Interviewer: The target is a bacterial YgjP-like metallopeptidase domain-containing protein.

Target sequence: MLVVHTKILQDRTKQEQEVAYTIRKSKRTKSVSLTVHADGTVVVTLPFRAMDSIAAAFVREKEEWLLRRMNYFRKFENTALVSLTRKDYLKNKERARALAHERIEHFNFLYKYSYNSVSIRDQKTCWGSCSSKKNLSFNYKIVFISEALRDYVIVHELCHLQELNHSKNFWALVARTIPNYKECKKELGRIL

Starting minibinder: MLRLVRVIEVEEFLELFTDFTSIMIHLKNGKSREFARFRREDRDFVAVFIPLDDEDYAAIFEIDEDDEDLDDDLEELFDEFFD

Here is the predicted structure of the unmutated complex.
Amino acid sequence: MLVVHTKILQDRTKQEQEVAYTIRKSKRTKSVSLTVHADGTVVVTLPFRAMDSIAAAFVREKEEWLLRRMNYFRKFENTALVSLTRKDYLKNKERARALAHERIEHFNFLYKYSYNSVSIRDQKTCWGSCSSKKNLSFNYKIVFISEALRDYVIVHELCHLQELNHSKNFWALVARTIPNYKECKKELGRIL
Amino acid sequence: MLRLVRVIEVEEFLELFTDFTSIMIHLKNGKSREFARFRREDRDFVAVFIPLDDEDYAAIFEIDEDDEDLDDDLEELFDEFFD
């Protein structure tokens, strides 16, 4: 496995940023791809017979995108919620489930949407979801954030029972109970 | 097989999801497209980022456990959304 170190000029600051990436060759892929993992590691995947120089060329071509994604993930590496463990999930799962049901009932008194189920998960990737089968899911970490942010997550998923897309209609539904949803969106992106 | 689950703004995806893998793939037609992969509840998902005039959108698909060639499925999906 080859590790390559390169320097990329950052457009905004005009400073060079050192980037390390691993080259991986695979018989299962037909395409060149550039992958940024949440921990900040970077991998270029090449078809098995491709020349290594193709990786350097693709990285250079996509350097602006690469820096944006590396910087995006870097800003989350020191959040307090990152240190929570499986034990914390098991300890708080039922409290989170009770909280989710309570807040769903509160808001759904207005919305009156039907849903199939509510589950609590230990997800590193999201605060909540709504499946096409109307199954609602929430991160147990909702017990550790403010009531305003927790309620935004609840309402956001409830409104997906009516509007799958984030159209103006969707946001109009959310705004009926969470008029400051834009602030909530921004603050949530800094936490998980 | 990819099954559409939800469509949200990319800005919202990035605010709601922090533990995903970002991939830039070079397609057969010479164009490059971005998508994200993540797991939830032991299920695999792909978010395809679709640029529109006002906002970029993330279309979230669930990956079938039996999907044998994700690359081909993604190329077909990108052809549907972008060309």

Designer: All structures here are computed, and every statement about binding is a prediction from a modelled interface, not a measurement.

Interviewer: What does I8S do to the starting binder?

Designer: It is expected to hurt badly. The binder's Ile8, in the first strand, has no steady target contact, yet serine there leaves no reliable bound pose. Isoleucine may support the binder's own fold, which a small polar residue would do poorly.

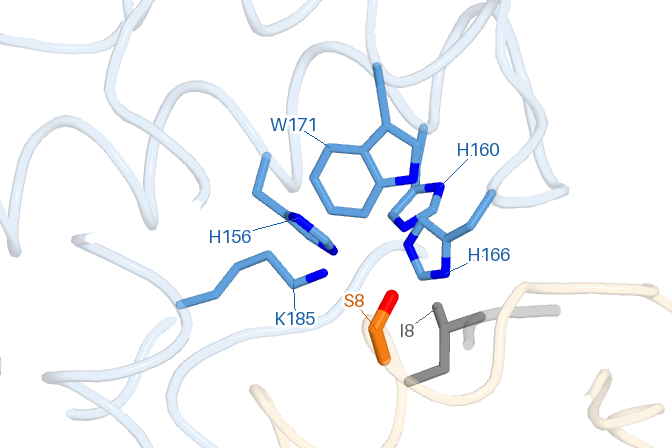
I8S is overlaid on the earlier pose near target His160, His166 and Trp171, with the old side chain gray, the new one orange and target residues blue. Each close-up shows one of several predicted models, with close polar atoms joined by dashes; a bond that most other predictions lack is treated as absent in the text.

Interviewer: What about M24K with S32E?

Designer: The modelled interaction gets far weaker. In the binder's second strand, Met24 pairs its backbone with target Leu34 and rests against Phe58, Lys62 and Trp65. Binder Ser32, in the third strand, only grazes Phe58 and Lys62. The variant finds no convincing pose. A charge may suit that largely aromatic patch poorly, though either substitution could be responsible.

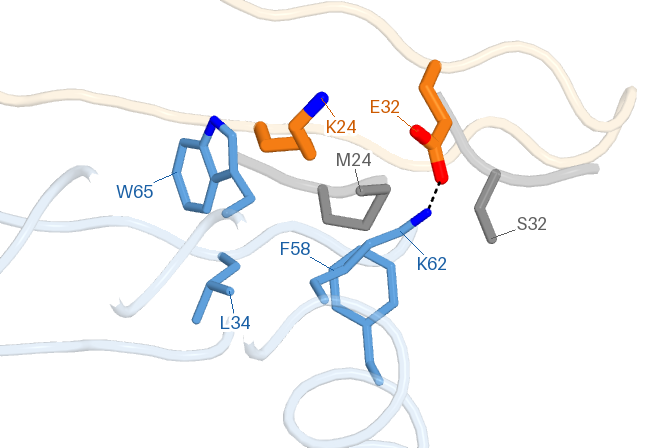
M24K and S32E are shown with target Leu34, Phe58, Lys62 and Trp65.

Interviewer: And T21L, in the second strand?

Designer: Predicted binding is about the same, so the starting design remains the current lead. Binder Thr21 lies against target His37; with leucine, the pose shifts and its backbone hydrogen-bonds to target Ala38 instead. One contact seems to offset the other.

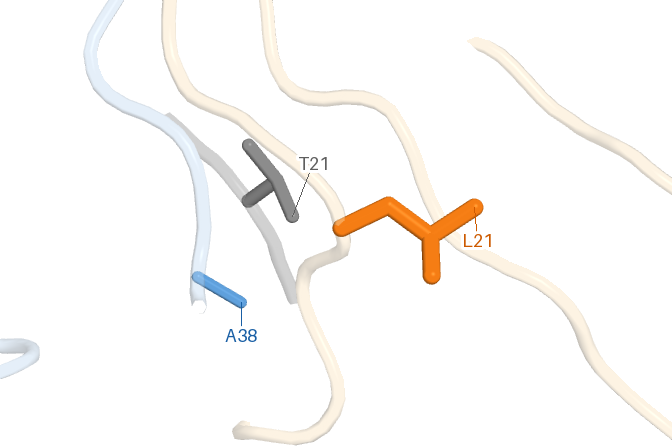
T21L is shown by target Ala38, with the old binder overlaid on the new pose.

Interviewer: How do T18R and H26L fare together?

Designer: They are expected to help, and both enter the current lead. In a binder loop, Thr18 touches target Phe76 and Leu192, whereas Arg18 makes a backbone hydrogen bond to Tyr72. Binder Leu26 lies against target Ser31 and Ser33, giving up histidine's contacts with Val32 and Phe58. The strand pairing slides, so binder Ile23 replaces Ser22 opposite target Val36. That rearrangement may explain the gain, but neither substitution can be credited alone.

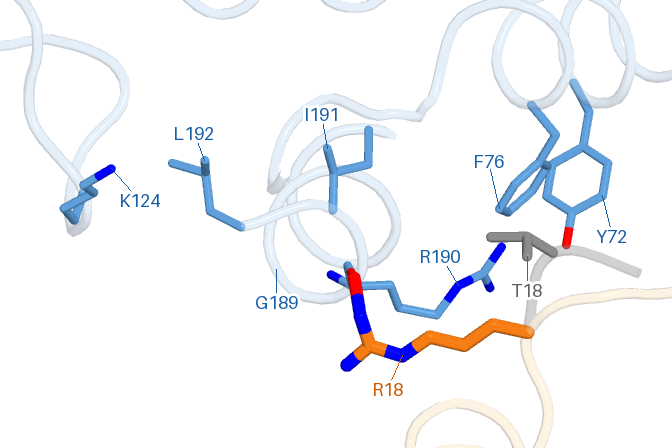
T18R is shown with target residues including Tyr72, Phe76 and Leu192.

Interviewer: What happens with T21E and L27F?

Designer: The modelled interaction hardly changes, and neither is kept. Both strand positions retain their backbone pairing, binder residue 21 with target Ala38 and residue 27 with Val32. Phenylalanine meets target Phe58 as leucine does, so the larger ring appears to add little.

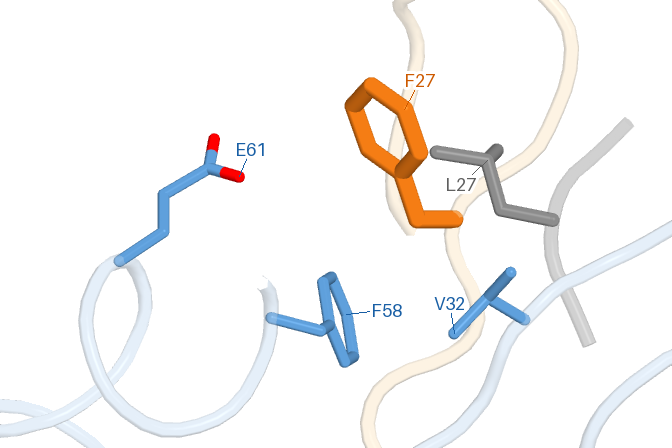
L27F is shown with target Val32, Phe58 and Glu61.

Interviewer: What about S22A?

Designer: This variant is predicted to bind more tightly and becomes the current lead. Binder Ser22 sits against target His37. In a different pose, Ala22 pairs with the Val36 backbone and nestles against Trp65 and Arg69, as serine does in the starting design. A small nonpolar methyl group plausibly suits that spot better than a hydroxyl.

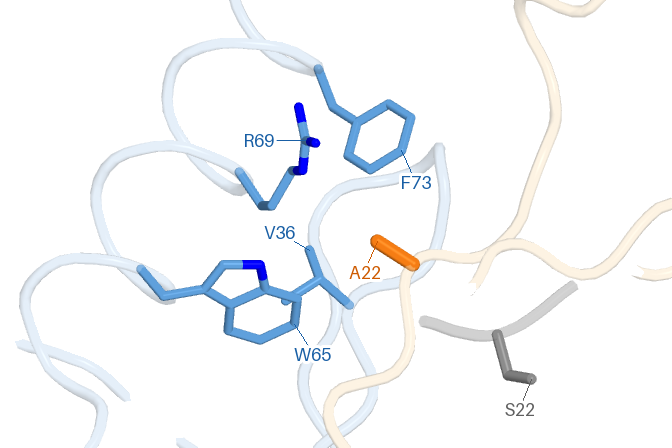
S22A is shown with target Val36, Trp65 and Arg69, with the old binder overlaid on the new pose.

Interviewer: And A22D, at the same position?

Designer: It is far inferior by the score, so alanine stays. Binder Asp22 leaves target Trp65 and Arg69 for Thr35 and His37. The strand slips, and binder Met24 loses its pairing with target Leu34. Even with arginine nearby, burying a carboxylate here is probably too costly.

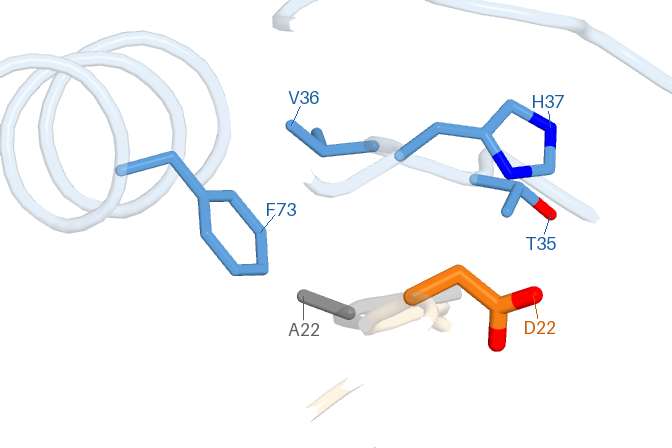
A22D is shown with target Thr35, Val36 and His37, with the old binder overlaid on the new pose.

Interviewer: Take R18L, M24F, I25H and E34D together.

Designer: That is expected to be a much weaker binder, and it is dropped. No dependable pose emerges. In the current lead, binder Arg18 touches target Phe76, Met24 occupies the aromatic patch, and Ile25 lies on Ser31 and Ser33. Binder Glu34, in the third strand, hydrogen-bonds to target Trp65 and forms a salt bridge with Arg69. Aspartate might fall short of those partners, but the four effects cannot be separated.

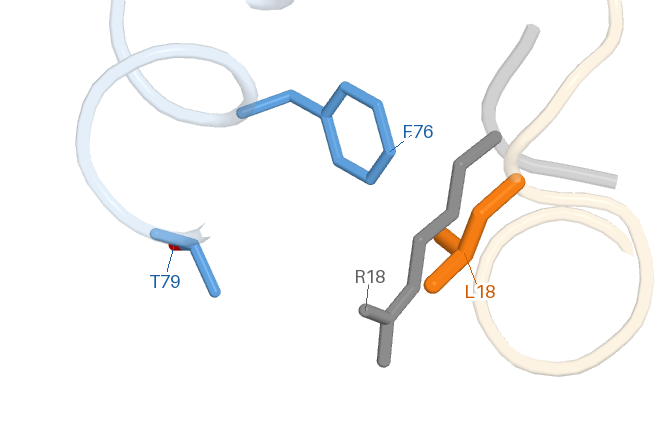
R18L is overlaid on the earlier pose beside target Phe76 and Thr79.

Interviewer: What does M24W do alone?

Designer: The modelled interaction weakens sharply, so methionine stays. Tryptophan keeps the pairing with target Leu34 and still meets Phe58, Lys62 and Trp65, while binder Ser32 gains a hydrogen bond to Lys62. These contacts do not explain the loss. Perhaps a rigid, bulky ring fits less comfortably than flexible methionine.

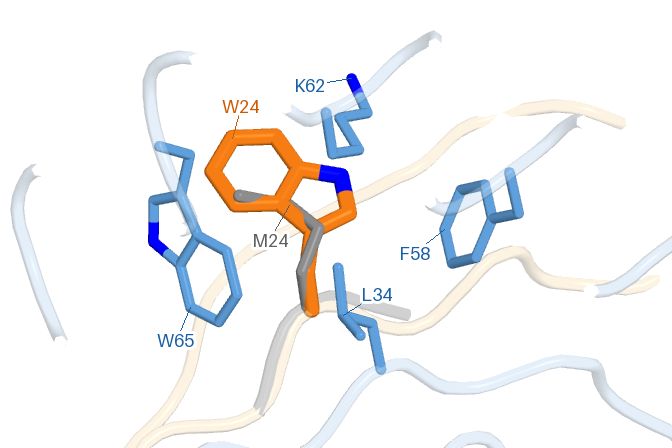
M24W is shown with target Leu34, Phe58, Lys62 and Trp65, with the old binder overlaid on the new pose.

Interviewer: How about I23S, I25V, L26V and D71L?

Designer: The set is expected to hurt and is not kept. Binder Ser23 hydrogen-bonds to target Thr35, where isoleucine rests against it. The shorter Val25 loses target Ser31, and Val26 loses its packing against Val32, though the backbone pairing survives. In the binder's second helix, Leu71 cannot make aspartate's hydrogen bonds to target Thr29 and the Lys30 backbone. Thinner packing and lost polar contacts may both contribute.

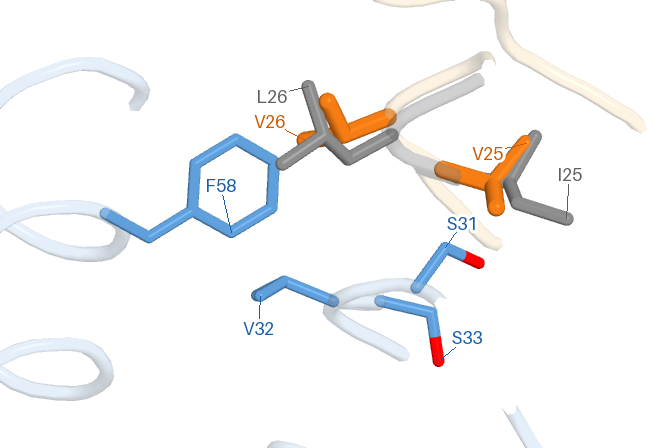
L26V and I25V are shown with target Ser31, Val32, Ser33 and Phe58, with the old binder overlaid on the new pose.

Interviewer: And F49Q, in the fourth strand?

Designer: It is about level by the score, and the current lead stands. Binder Phe49 only brushes target Arg69, and glutamine makes no lasting contact. Despite a shift in pose, the position seems peripheral.

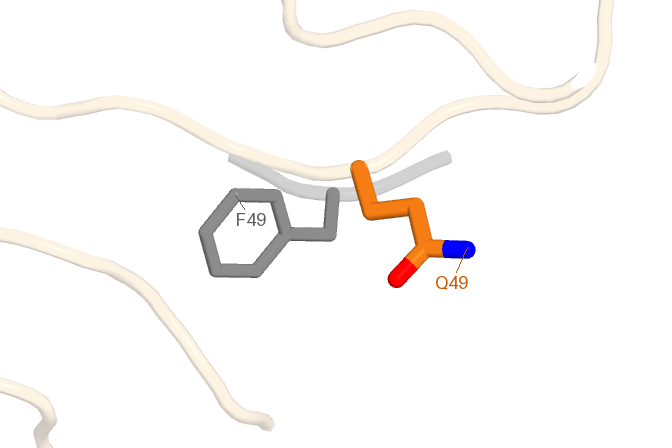
F49Q is shown with the old binder overlaid on the new pose and no target residue close enough to draw.

Interviewer: What comes of T21S with D69A?

Designer: Predicted binding is essentially unchanged, so neither is adopted. The pose shifts, and binder Ser21 hydrogen-bonds to target His37 in place of threonine's packing. Binder Asp69, in a loop, scarcely reaches target Lys30, so alanine probably has little to lose.

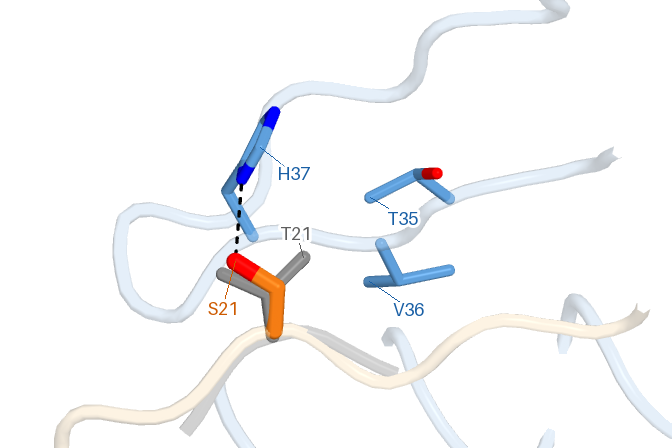
T21S is shown with target Thr35, Val36 and His37, with the old binder overlaid on the new pose.

Interviewer: And L14Y, T21S, A36L and D71E?

Designer: This is expected to be a stronger binder, and all four join the current lead. In the binder's first helix, Tyr14 keeps leucine's contact with target Tyr72 and adds a hydrogen bond to Arg69. Binder Ser21 both touches and hydrogen-bonds to target His37, while Leu36 newly grazes Arg69. Binder Glu71, longer than aspartate, extends its hydrogen bonds from target Thr29 and Lys30 to Ser31. As the pose shifts, binder Arg6 and Glu12 reach target Cys130 and His166, respectively. The wider polar network may explain the gain, though no substitution is isolated.

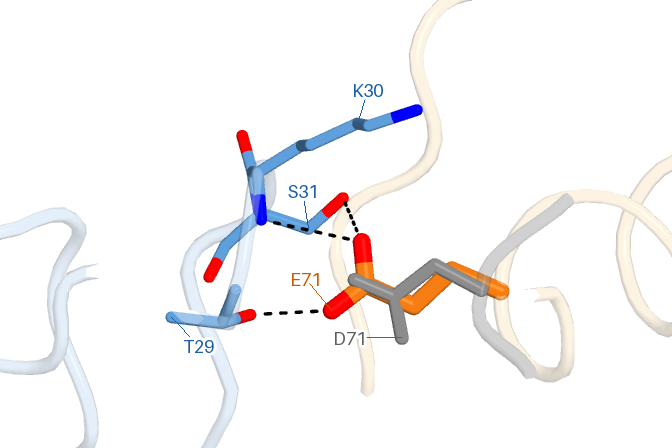
D71E is shown with target Thr29, Lys30 and Ser31, with the old binder overlaid on the new pose.

Interviewer: What about F20M, A22Y, M24Q and R40N?

Designer: The variant is predicted to bind more weakly and is set aside. Binder Met20 loses phenylalanine's contacts with target Tyr72 and Phe73, which binder Tyr22 now reaches. Binder Gln24 keeps methionine's partners but is more polar. Binder Asn40 gives up arginine's contacts with target Gln123, Cys126 and Ser129. The losses may outweigh tyrosine's added reach, but the cause is uncertain.

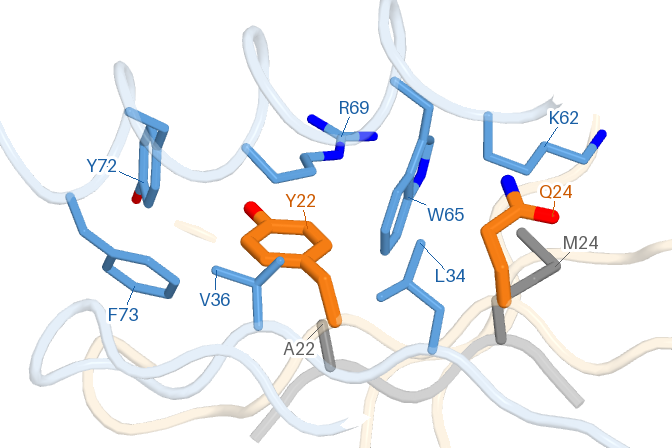
A22Y and M24Q are shown with target residues including Lys62, Trp65, Tyr72 and Phe73.

Interviewer: And I25Y?

Designer: The modelled interaction stays about as strong, and isoleucine is retained. Tyrosine touches target Ser31 but loses Ser33. Binder Leu26 regains packing against target Val32, while Glu71 loses its bonds to Ser31, so the changes may cancel.

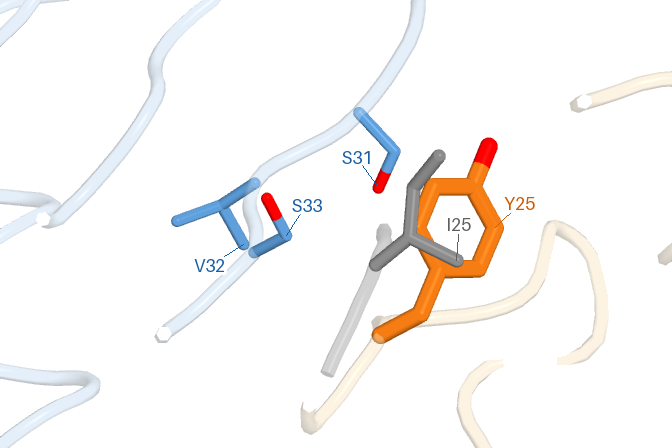
I25Y is shown with target Ser31, Val32 and Ser33.

Interviewer: Which design is best overall?

Designer: The one carrying L14Y, T18R, T21S, A22, H26L, A36L and D71E, with that alanine coming from S22A. It has a confidently modelled interface and is predicted to bind far more tightly than the start.

Final sequence: MLRLVRVIEVEEFYELFRDFSAIMILLKNGKSREFLRFRREDRDFVAVFIPLDDEDYAAIFEIDEDDEDLEDDLEELFDEFFD

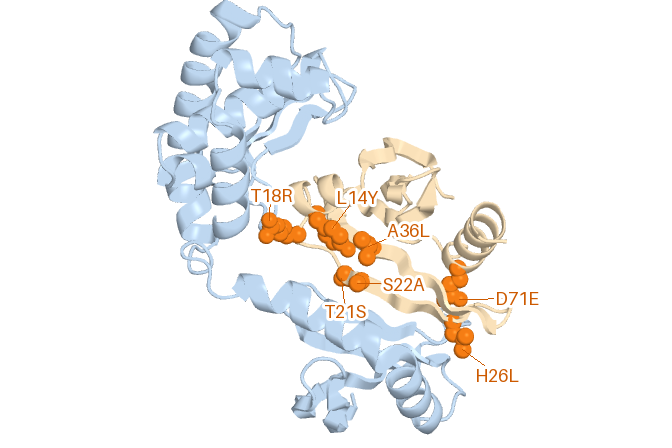
The final complex shows the target in pale blue, the binder in pale orange and side chains that differ from the start as orange spheres.

Interviewer: What does this target want from a binder?

Designer: The predictions favor a strand whose backbone pairs with target Val32, Leu34, Val36 and Ala38, through binder positions 26, 24, 22 and 20. They favor small, nonpolar alanine at 22 against target Trp65 and Arg69, and flexible methionine at 24 against Phe58, Lys62 and Trp65. Binder position 21 is tolerant.

With less direct evidence, they favor binder Phe20 against target Tyr72 and Phe73, and larger hydrophobic residues at 23, 25 and 26. Polar partners surround this core: binder Tyr14 and Glu34 for target Arg69, Arg40 for Ser129, and Glu71 for Thr29 and Ser31.

They argue against aspartate at binder position 22, tryptophan at 24 and serine at 8, where isoleucine matters despite having no steady target contact.